# Designing a minibinder for a DUF4258 domain-containing protein from Oligoflexia bacterium

Target sequence: MTTFLKIRRDLRRGHFKLTIHARERMDDRSIFEGDIINVGLSCFDQFYSKKHESYNFTGYALDERVVTVACDYDNETLIITMFLEGD

Starting binder: MSEELKEILEEIIEEIERAISEINKEAHDAWEEIRPIIDEALEKAKEDPKLYSKIEKLKKRVKRKIMMGVVKQLHEIYNVLDELEDLVEQ

The two are predicted to dock like this:
């Protein structure tokens, strides 16, 4: 399985860790772990950012906001940060 | 299981995930085509607060039905995917 597929599985299963920065971004935007899971289920776009060395996944939070989740992978999924549409 | 069989099952998993992504992308694209039409209706209704509110509520319902309805319908496909992934991980 590709790294993209391993991370998507982790996202939809809720099997991920969060950086301190990611937790702060979630708090600021009222994003919860259930929203991240739904991004995994509803993912419609993905890309690797060479600049940030991150795997990025775009989907929907449970309240229908478009969210891009930026992840690192080293045998486990680490959420580095996230962006709302319009950030 | 044999390594060859494991590779075949992983390919099946990859193709199912690719199909799910395509379905989700089609739903997103459909919403993005509909959204500006609804926004034009909102602009034309801006001087009628009652009608504006009704169209706003419809906009939210249409988005929810297109975006979240697809995720809900894919539930059984995700169950199949989970079973395949568990089998490969044995």

Every structure and outcome here is a computational prediction rather than a laboratory measurement.

## Design 1: K25M

Problem: The starting binder is the first parent sequence. Its K25, in helix 1, rests against target F44. Does K25M impair binding?

Solution: Yes, predicted binding is impaired. Methionine keeps the F44 contact and adds target D45, so the contacts alone do not explain the decline.

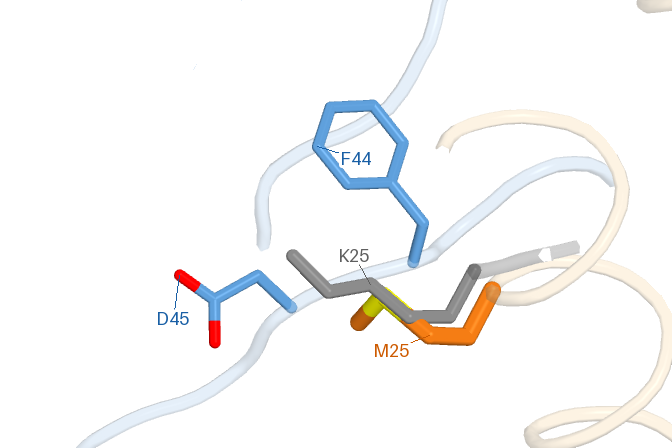
K25M beside target F44 and D45, with the old side chain in gray, the new one in orange and target residues in blue. Only one of the repeated predictions is pictured each time, with dashes for its possible hydrogen bonds; some don't hold up in repeat predictions, and the text doesn't count them.

## Design 2: Y78D

Problem: Binder Y78, in helix 2, lies against target R12 and L41 and hydrogen-bonds to the L41 backbone. Is Y78D bad news for binding?

Solution: Yes, predicted binding suffers. The binder can no longer be placed reliably. Aspartate is probably too short to replace the ring and its hydroxyl.

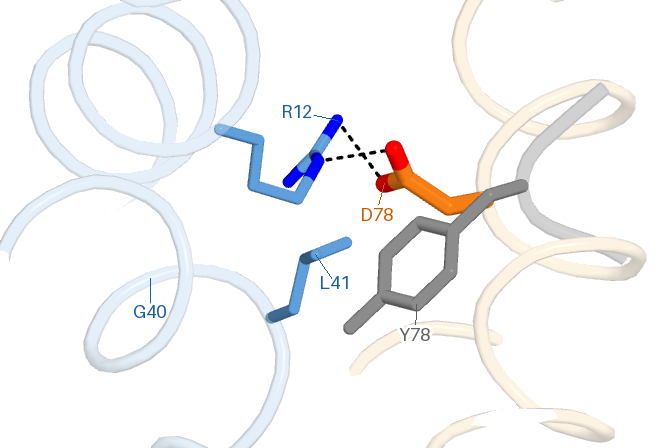
Y78D with target R12, G40 and L41.

## Design 3: Y78K

Problem: Would Y78K, replacing the same tyrosine against target R12 and L41, hurt how the binder sticks?

Solution: Yes, it is predicted to hurt. Lysine only grazes both residues. Binder H75 picks up L41, but contacts from binder K25 to target F44 and binder K63 to target E64 disappear. A flexible, positive chain likely substitutes poorly for a ring beside arginine.

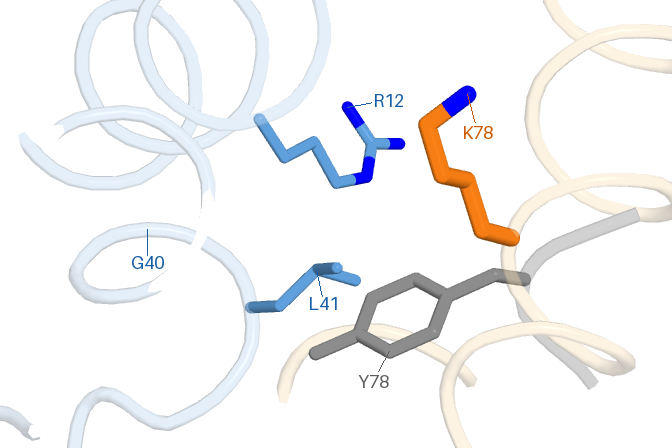
Y78K with target R12, G40 and L41.

## Design 4: E85Q

Problem: Binder E85, in helix 2, touches target R9 and forms salt bridges with R12 and R13. What does E85Q do to the interaction?

Solution: Nothing notable; the predicted interaction holds. Glutamine keeps only R9, and binder L81 leaves R12. The salt bridges seem dispensable, perhaps because binder D82 pairs with the same arginines. The parent sequence stays.

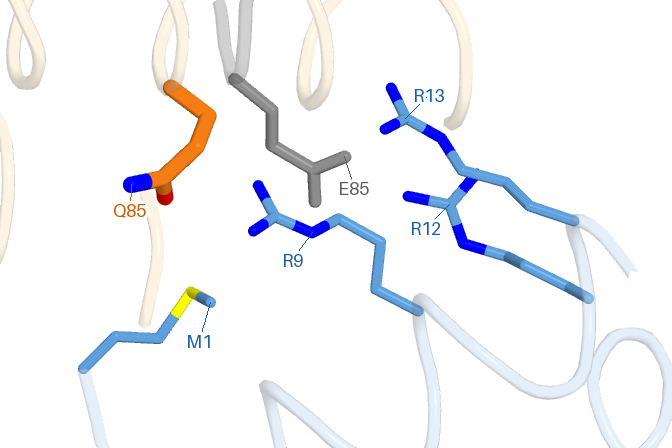
E85Q with target R9, R12 and R13.

## Design 5: R64Y

Problem: Binder R64, in helix 2, forms a salt bridge with target E64. Does R64Y impair binding?

Solution: No, predicted binding is left intact. Tyrosine finds no lasting contact, and binder E17 loses a backbone hydrogen bond with target R8. The charge pair at E64 apparently contributes little.

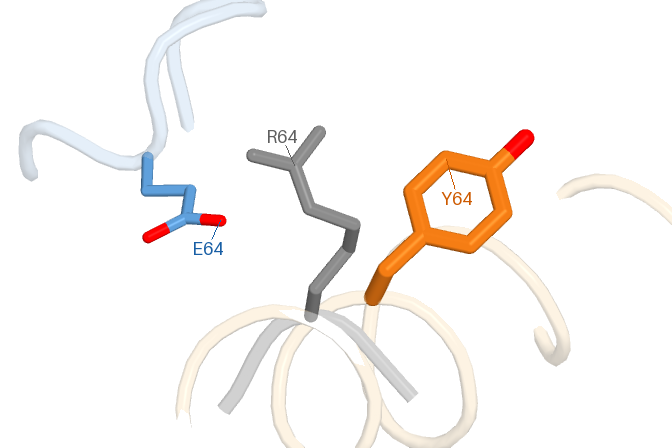
R64Y with target E64.

## Design 6: K60R

Problem: Binder K60, in helix 2, only brushes target E64. Is K60R bad news for binding?

Solution: No, the prediction is neutral. Arginine stays just as peripheral, which probably explains the indifference. Binder E17, L81 and D86 each lose a contact with a target arginine at no evident cost.

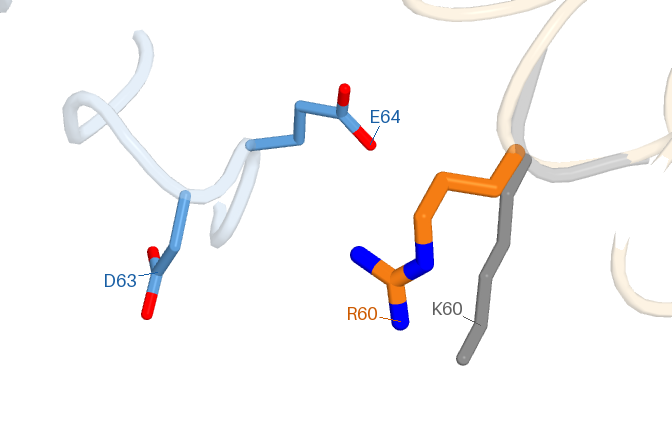
K60R with target D63 and E64.

## Design 7: D86Q

Problem: Binder D86, in helix 2, forms a salt bridge with target R13. Would D86Q hurt how the binder sticks?

Solution: No real effect is predicted. Glutamine makes no stable contact, and binder L81 leaves target R12. Binder E85 gains a salt bridge with target R9, so neighboring acids may compensate.

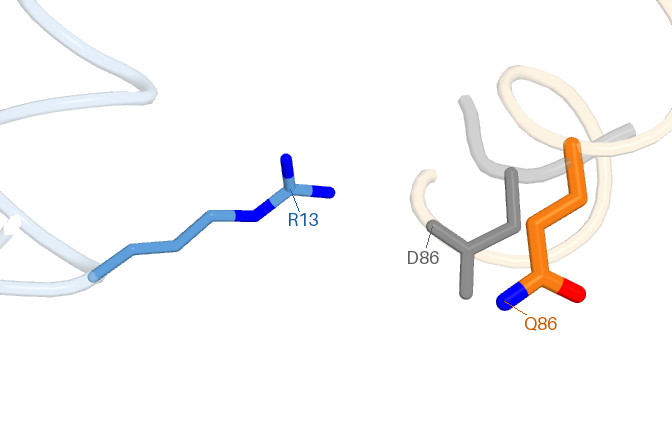
D86Q with target R13.

## Design 8: H28R

Problem: Binder H28, in helix 1, sits against target F44 and hydrogen-bonds to target Y60. What does H28R do to the interaction?

Solution: It loosens the predicted interaction severely. No dependable binding arrangement emerges. A long, charged side chain probably fits these aromatic residues much less well than a compact ring.

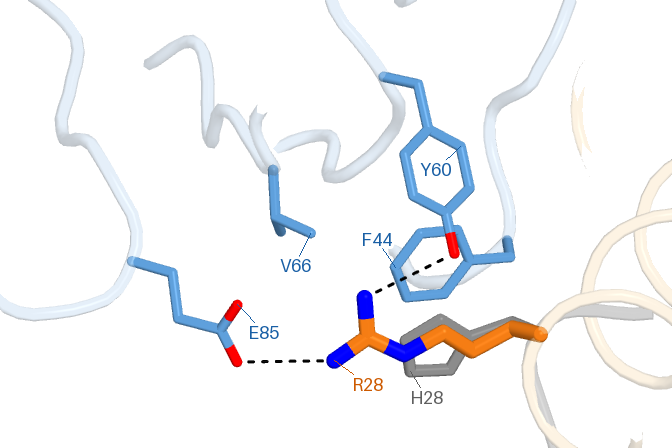
H28R with target F44, Y60, V66 and E85.

## Design 9: N24L

Problem: Binder N24, in helix 1, touches target S42, C43 and F44 and hydrogen-bonds to the backbone of L41 and C43. Does N24L impair binding?

Solution: No, it improves predicted binding, and this design becomes the parent sequence. Leucine keeps the S42, C43 and F44 contacts without the hydrogen bonds. Binder E17 loses its backbone bond with target R8, and binder L81 leaves target R12. Burying a similarly sized nonpolar group likely pays better than burying an amide, which must give up its bonds to water.

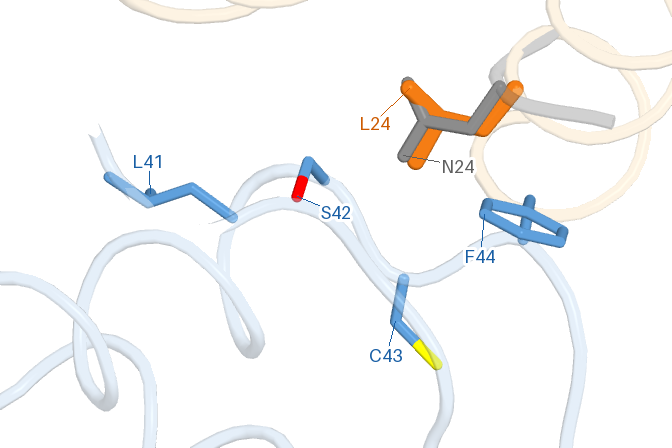
N24L with target L41, S42, C43 and F44.

## Design 10: Y78W

Problem: Binder Y78 contacts target R12 and L41 and bonds to the L41 backbone. Is Y78W bad news for binding?

Solution: Yes, predicted binding suffers badly. The binder's placement becomes uncertain. Tryptophan is bulkier and lacks the hydroxyl. Together with aspartate and lysine, it suggests that this site needs tyrosine's particular shape and hydrogen bonding.

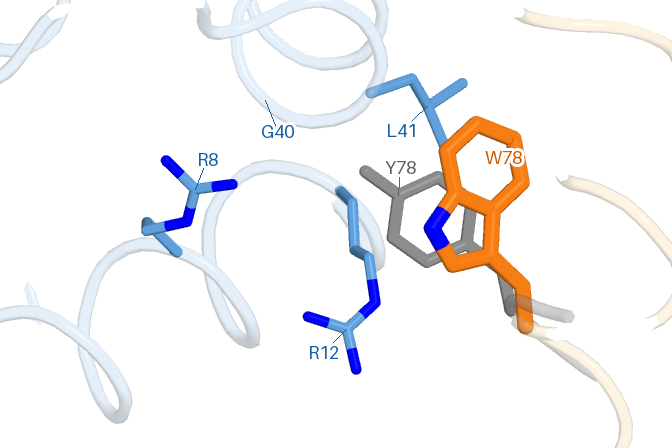
Y78W overlaid on the parent's pose, with target R8, R12, G40 and L41.

## Design 11: M67L

Problem: Binder M67, in helix 2, leans on target Y60. Would M67L hurt how the binder sticks?

Solution: Yes, it is predicted to hurt. The binder docks differently, with leucine against target F32. Methionine's longer, unbranched chain may fit against Y60 in a way leucine cannot.

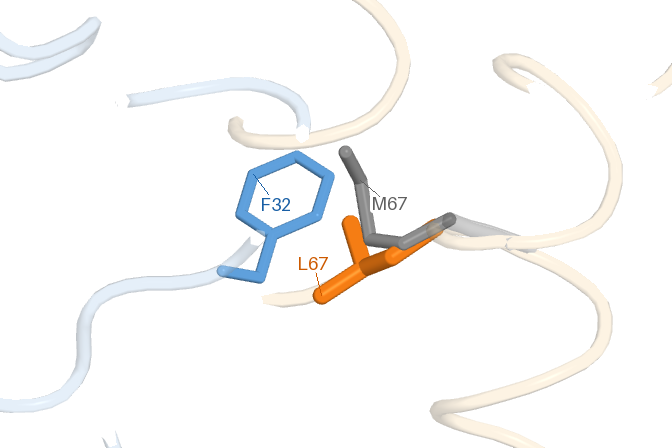
M67L with target F32, the parent overlaid on the variant's pose.

## Design 12: E85L

Problem: In the current parent sequence, binder E85 touches target R9 and forms salt bridges with R9, R12 and R13. What does E85L do to the interaction?

Solution: The predicted interaction is about unchanged. Leucine touches only R9, and binder E17 loses its salt bridges with target R8 and R12. As with glutamine, removing the charge seems harmless but brings no new partner.

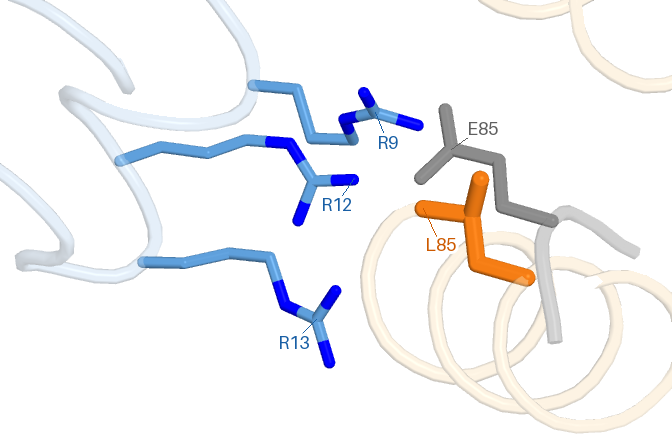
E85L with target R9, R12 and R13.

## Design 13: E85M

Problem: Does E85M, replacing the same glutamate paired with target R9, R12 and R13, impair binding?

Solution: No, predicted binding improves, and this design becomes the parent sequence. Methionine touches target M1 and L5 as well as R9. Binder I13 replaces E14 against L5, binder E89 meets M1, and binder E17 gains contact with R8 while losing its R12 salt bridge. The likely advantage is a long, flexible, nonpolar chain that reaches a hydrophobic patch glutamine and leucine miss.

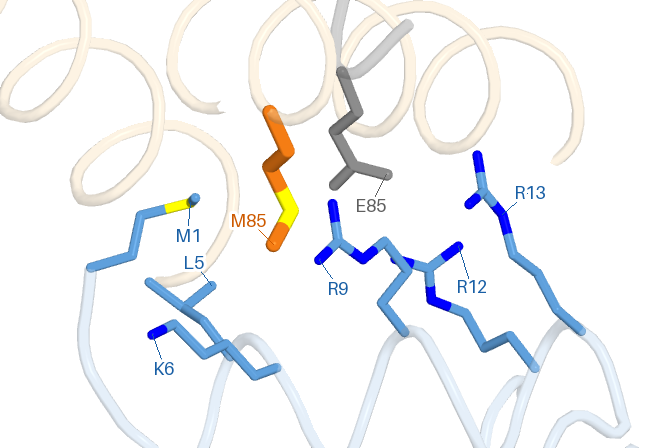
E85M with target M1, L5, R9, R12 and R13.

## Design 14: K63E

Problem: Binder K63, in helix 2, lies along target Y60 and E64 and hydrogen-bonds to the E64 backbone. Is K63E bad news for binding?

Solution: Yes, predicted binding drops sharply. The binder shifts to another arrangement, with the glutamate against target F32. A negative charge probably repels target E64, and the shorter chain offers Y60 less nonpolar surface.

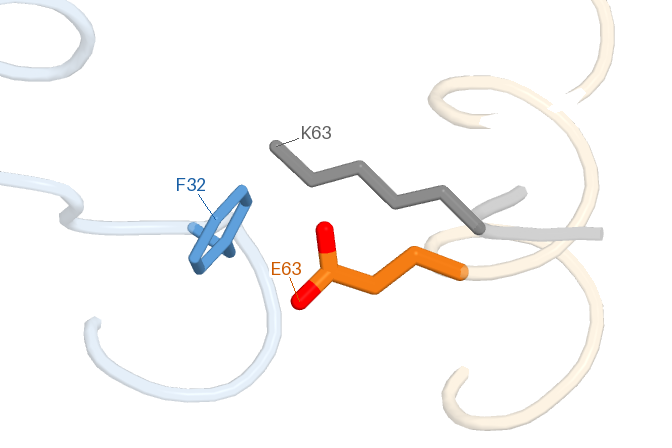
K63E with target F32, the parent overlaid on the variant's pose.

## Design 15: H28Y

Problem: Binder H28 touches target F44 and hydrogen-bonds to Y60. Would H28Y hurt how the binder sticks?

Solution: Likely no real effect, by prediction, so histidine stays. Tyrosine contacts target F44, Y60 and V66 without the hydrogen bond, while binder K63 leaves Y60 and binder R64 loses close packing with target E64. Given the arginine result, a ring seems to matter more here than the bond.

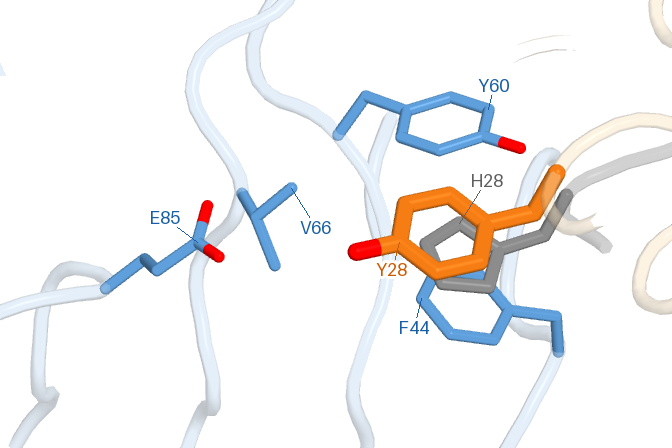
H28Y with target F44, Y60, V66 and E85.

## Design 16: K63F

Problem: Binder K63 contacts target Y60 and E64 and bonds to the E64 backbone. What does K63F do to the interaction?

Solution: It tightens the predicted interaction, and this design becomes the parent sequence. Phenylalanine keeps both neighbors without the hydrogen bond. Binder W31 joins it at Y60, binder Y78 gains a hydrogen bond to target R8, and binder D82 meets target R9. Binder R64 lets go of target E64, and binder E17 loses packing against R8. An uncharged ring likely covers Y60 better than lysine while avoiding glutamate's repulsion.

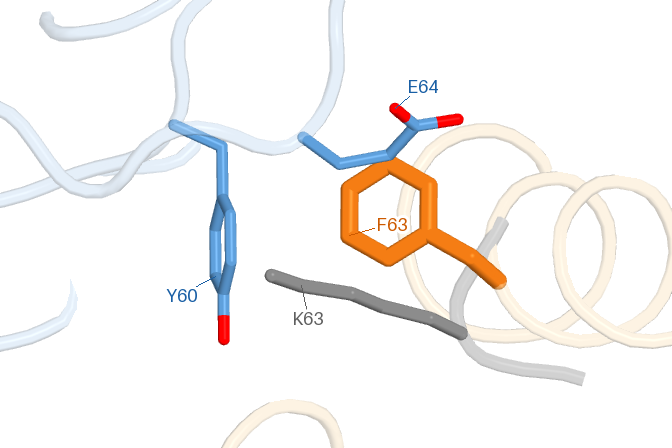
K63F with target Y60 and E64.

## Design 17: K60R

Problem: Binder K60 is still at the fringe of target E64. Does K60R impair binding now that F63 is nearby?

Solution: No, predicted binding is left intact. Arginine again only skims E64, probably too distant for the choice of positive side chain to matter.

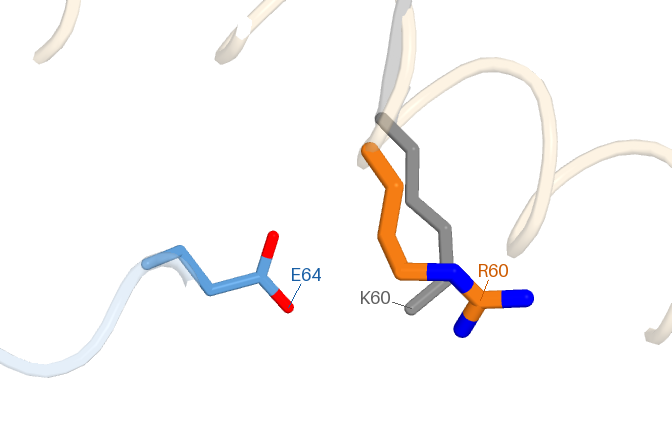
K60R with target E64.

## Design 18: M68Q

Problem: Binder M68, in helix 2, now rests against target N38. Is M68Q bad news for binding?

Solution: No, the prediction is neutral, and the parent sequence stays. Glutamine instead hydrogen-bonds to the backbone of target L62, and binder D82 loses contact with target R9. The exchange appears roughly even.

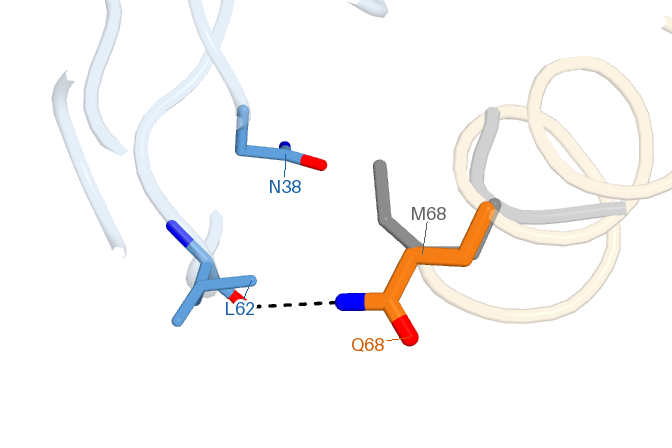
M68Q with target N38 and L62.

## The resulting binder

The best design carries N24L, E85M and K63F. It is predicted to bind far better than the starting binder, with a confidently modelled interface.

Final sequence: MSEELKEILEEIIEEIERAISEILKEAHDAWEEIRPIIDEALEKAKEDPKLYSKIEKLKKRVFRKIMMGVVKQLHEIYNVLDELMDLVEQ

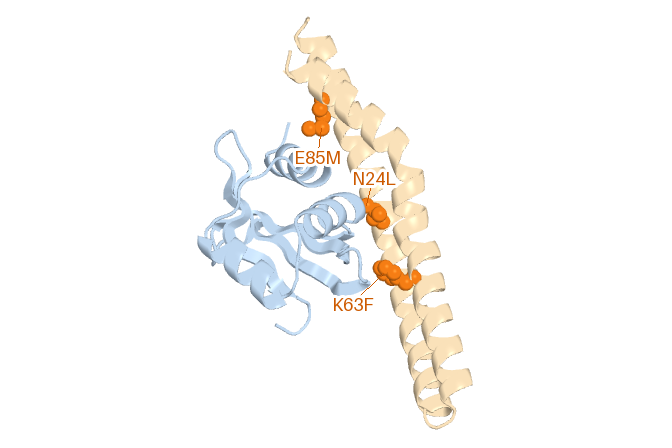
The whole final complex, with the target in pale blue, the binder in pale orange and the mutated side chains as orange spheres.

## What this target wants

The predictions favor nonpolar side chains at three binder positions: leucine at 24 against target S42, C43 and F44, phenylalanine at 63 against target Y60 and E64, and methionine at 85 reaching target M1 and L5. Each gives up hydrogen bonds or salt bridges, apparently for better packing.

They also favor keeping binder Y78 against target R8, R12 and L41, binder M67 against target Y60, and a histidine or tyrosine ring at 28 beside target F44 and Y60. Binder acids E17, D82, D86 and E89 complement the target's arginine-rich helix, although the salt bridges tested at 64, 85 and 86 appear individually expendable. Binder positions 60 and 68 tolerate the mutations tried.

The predictions argue most strongly against arginine at 28, glutamate at 63 and tryptophan at 78, and also against aspartate or lysine at 78, leucine at 67 and methionine at 25.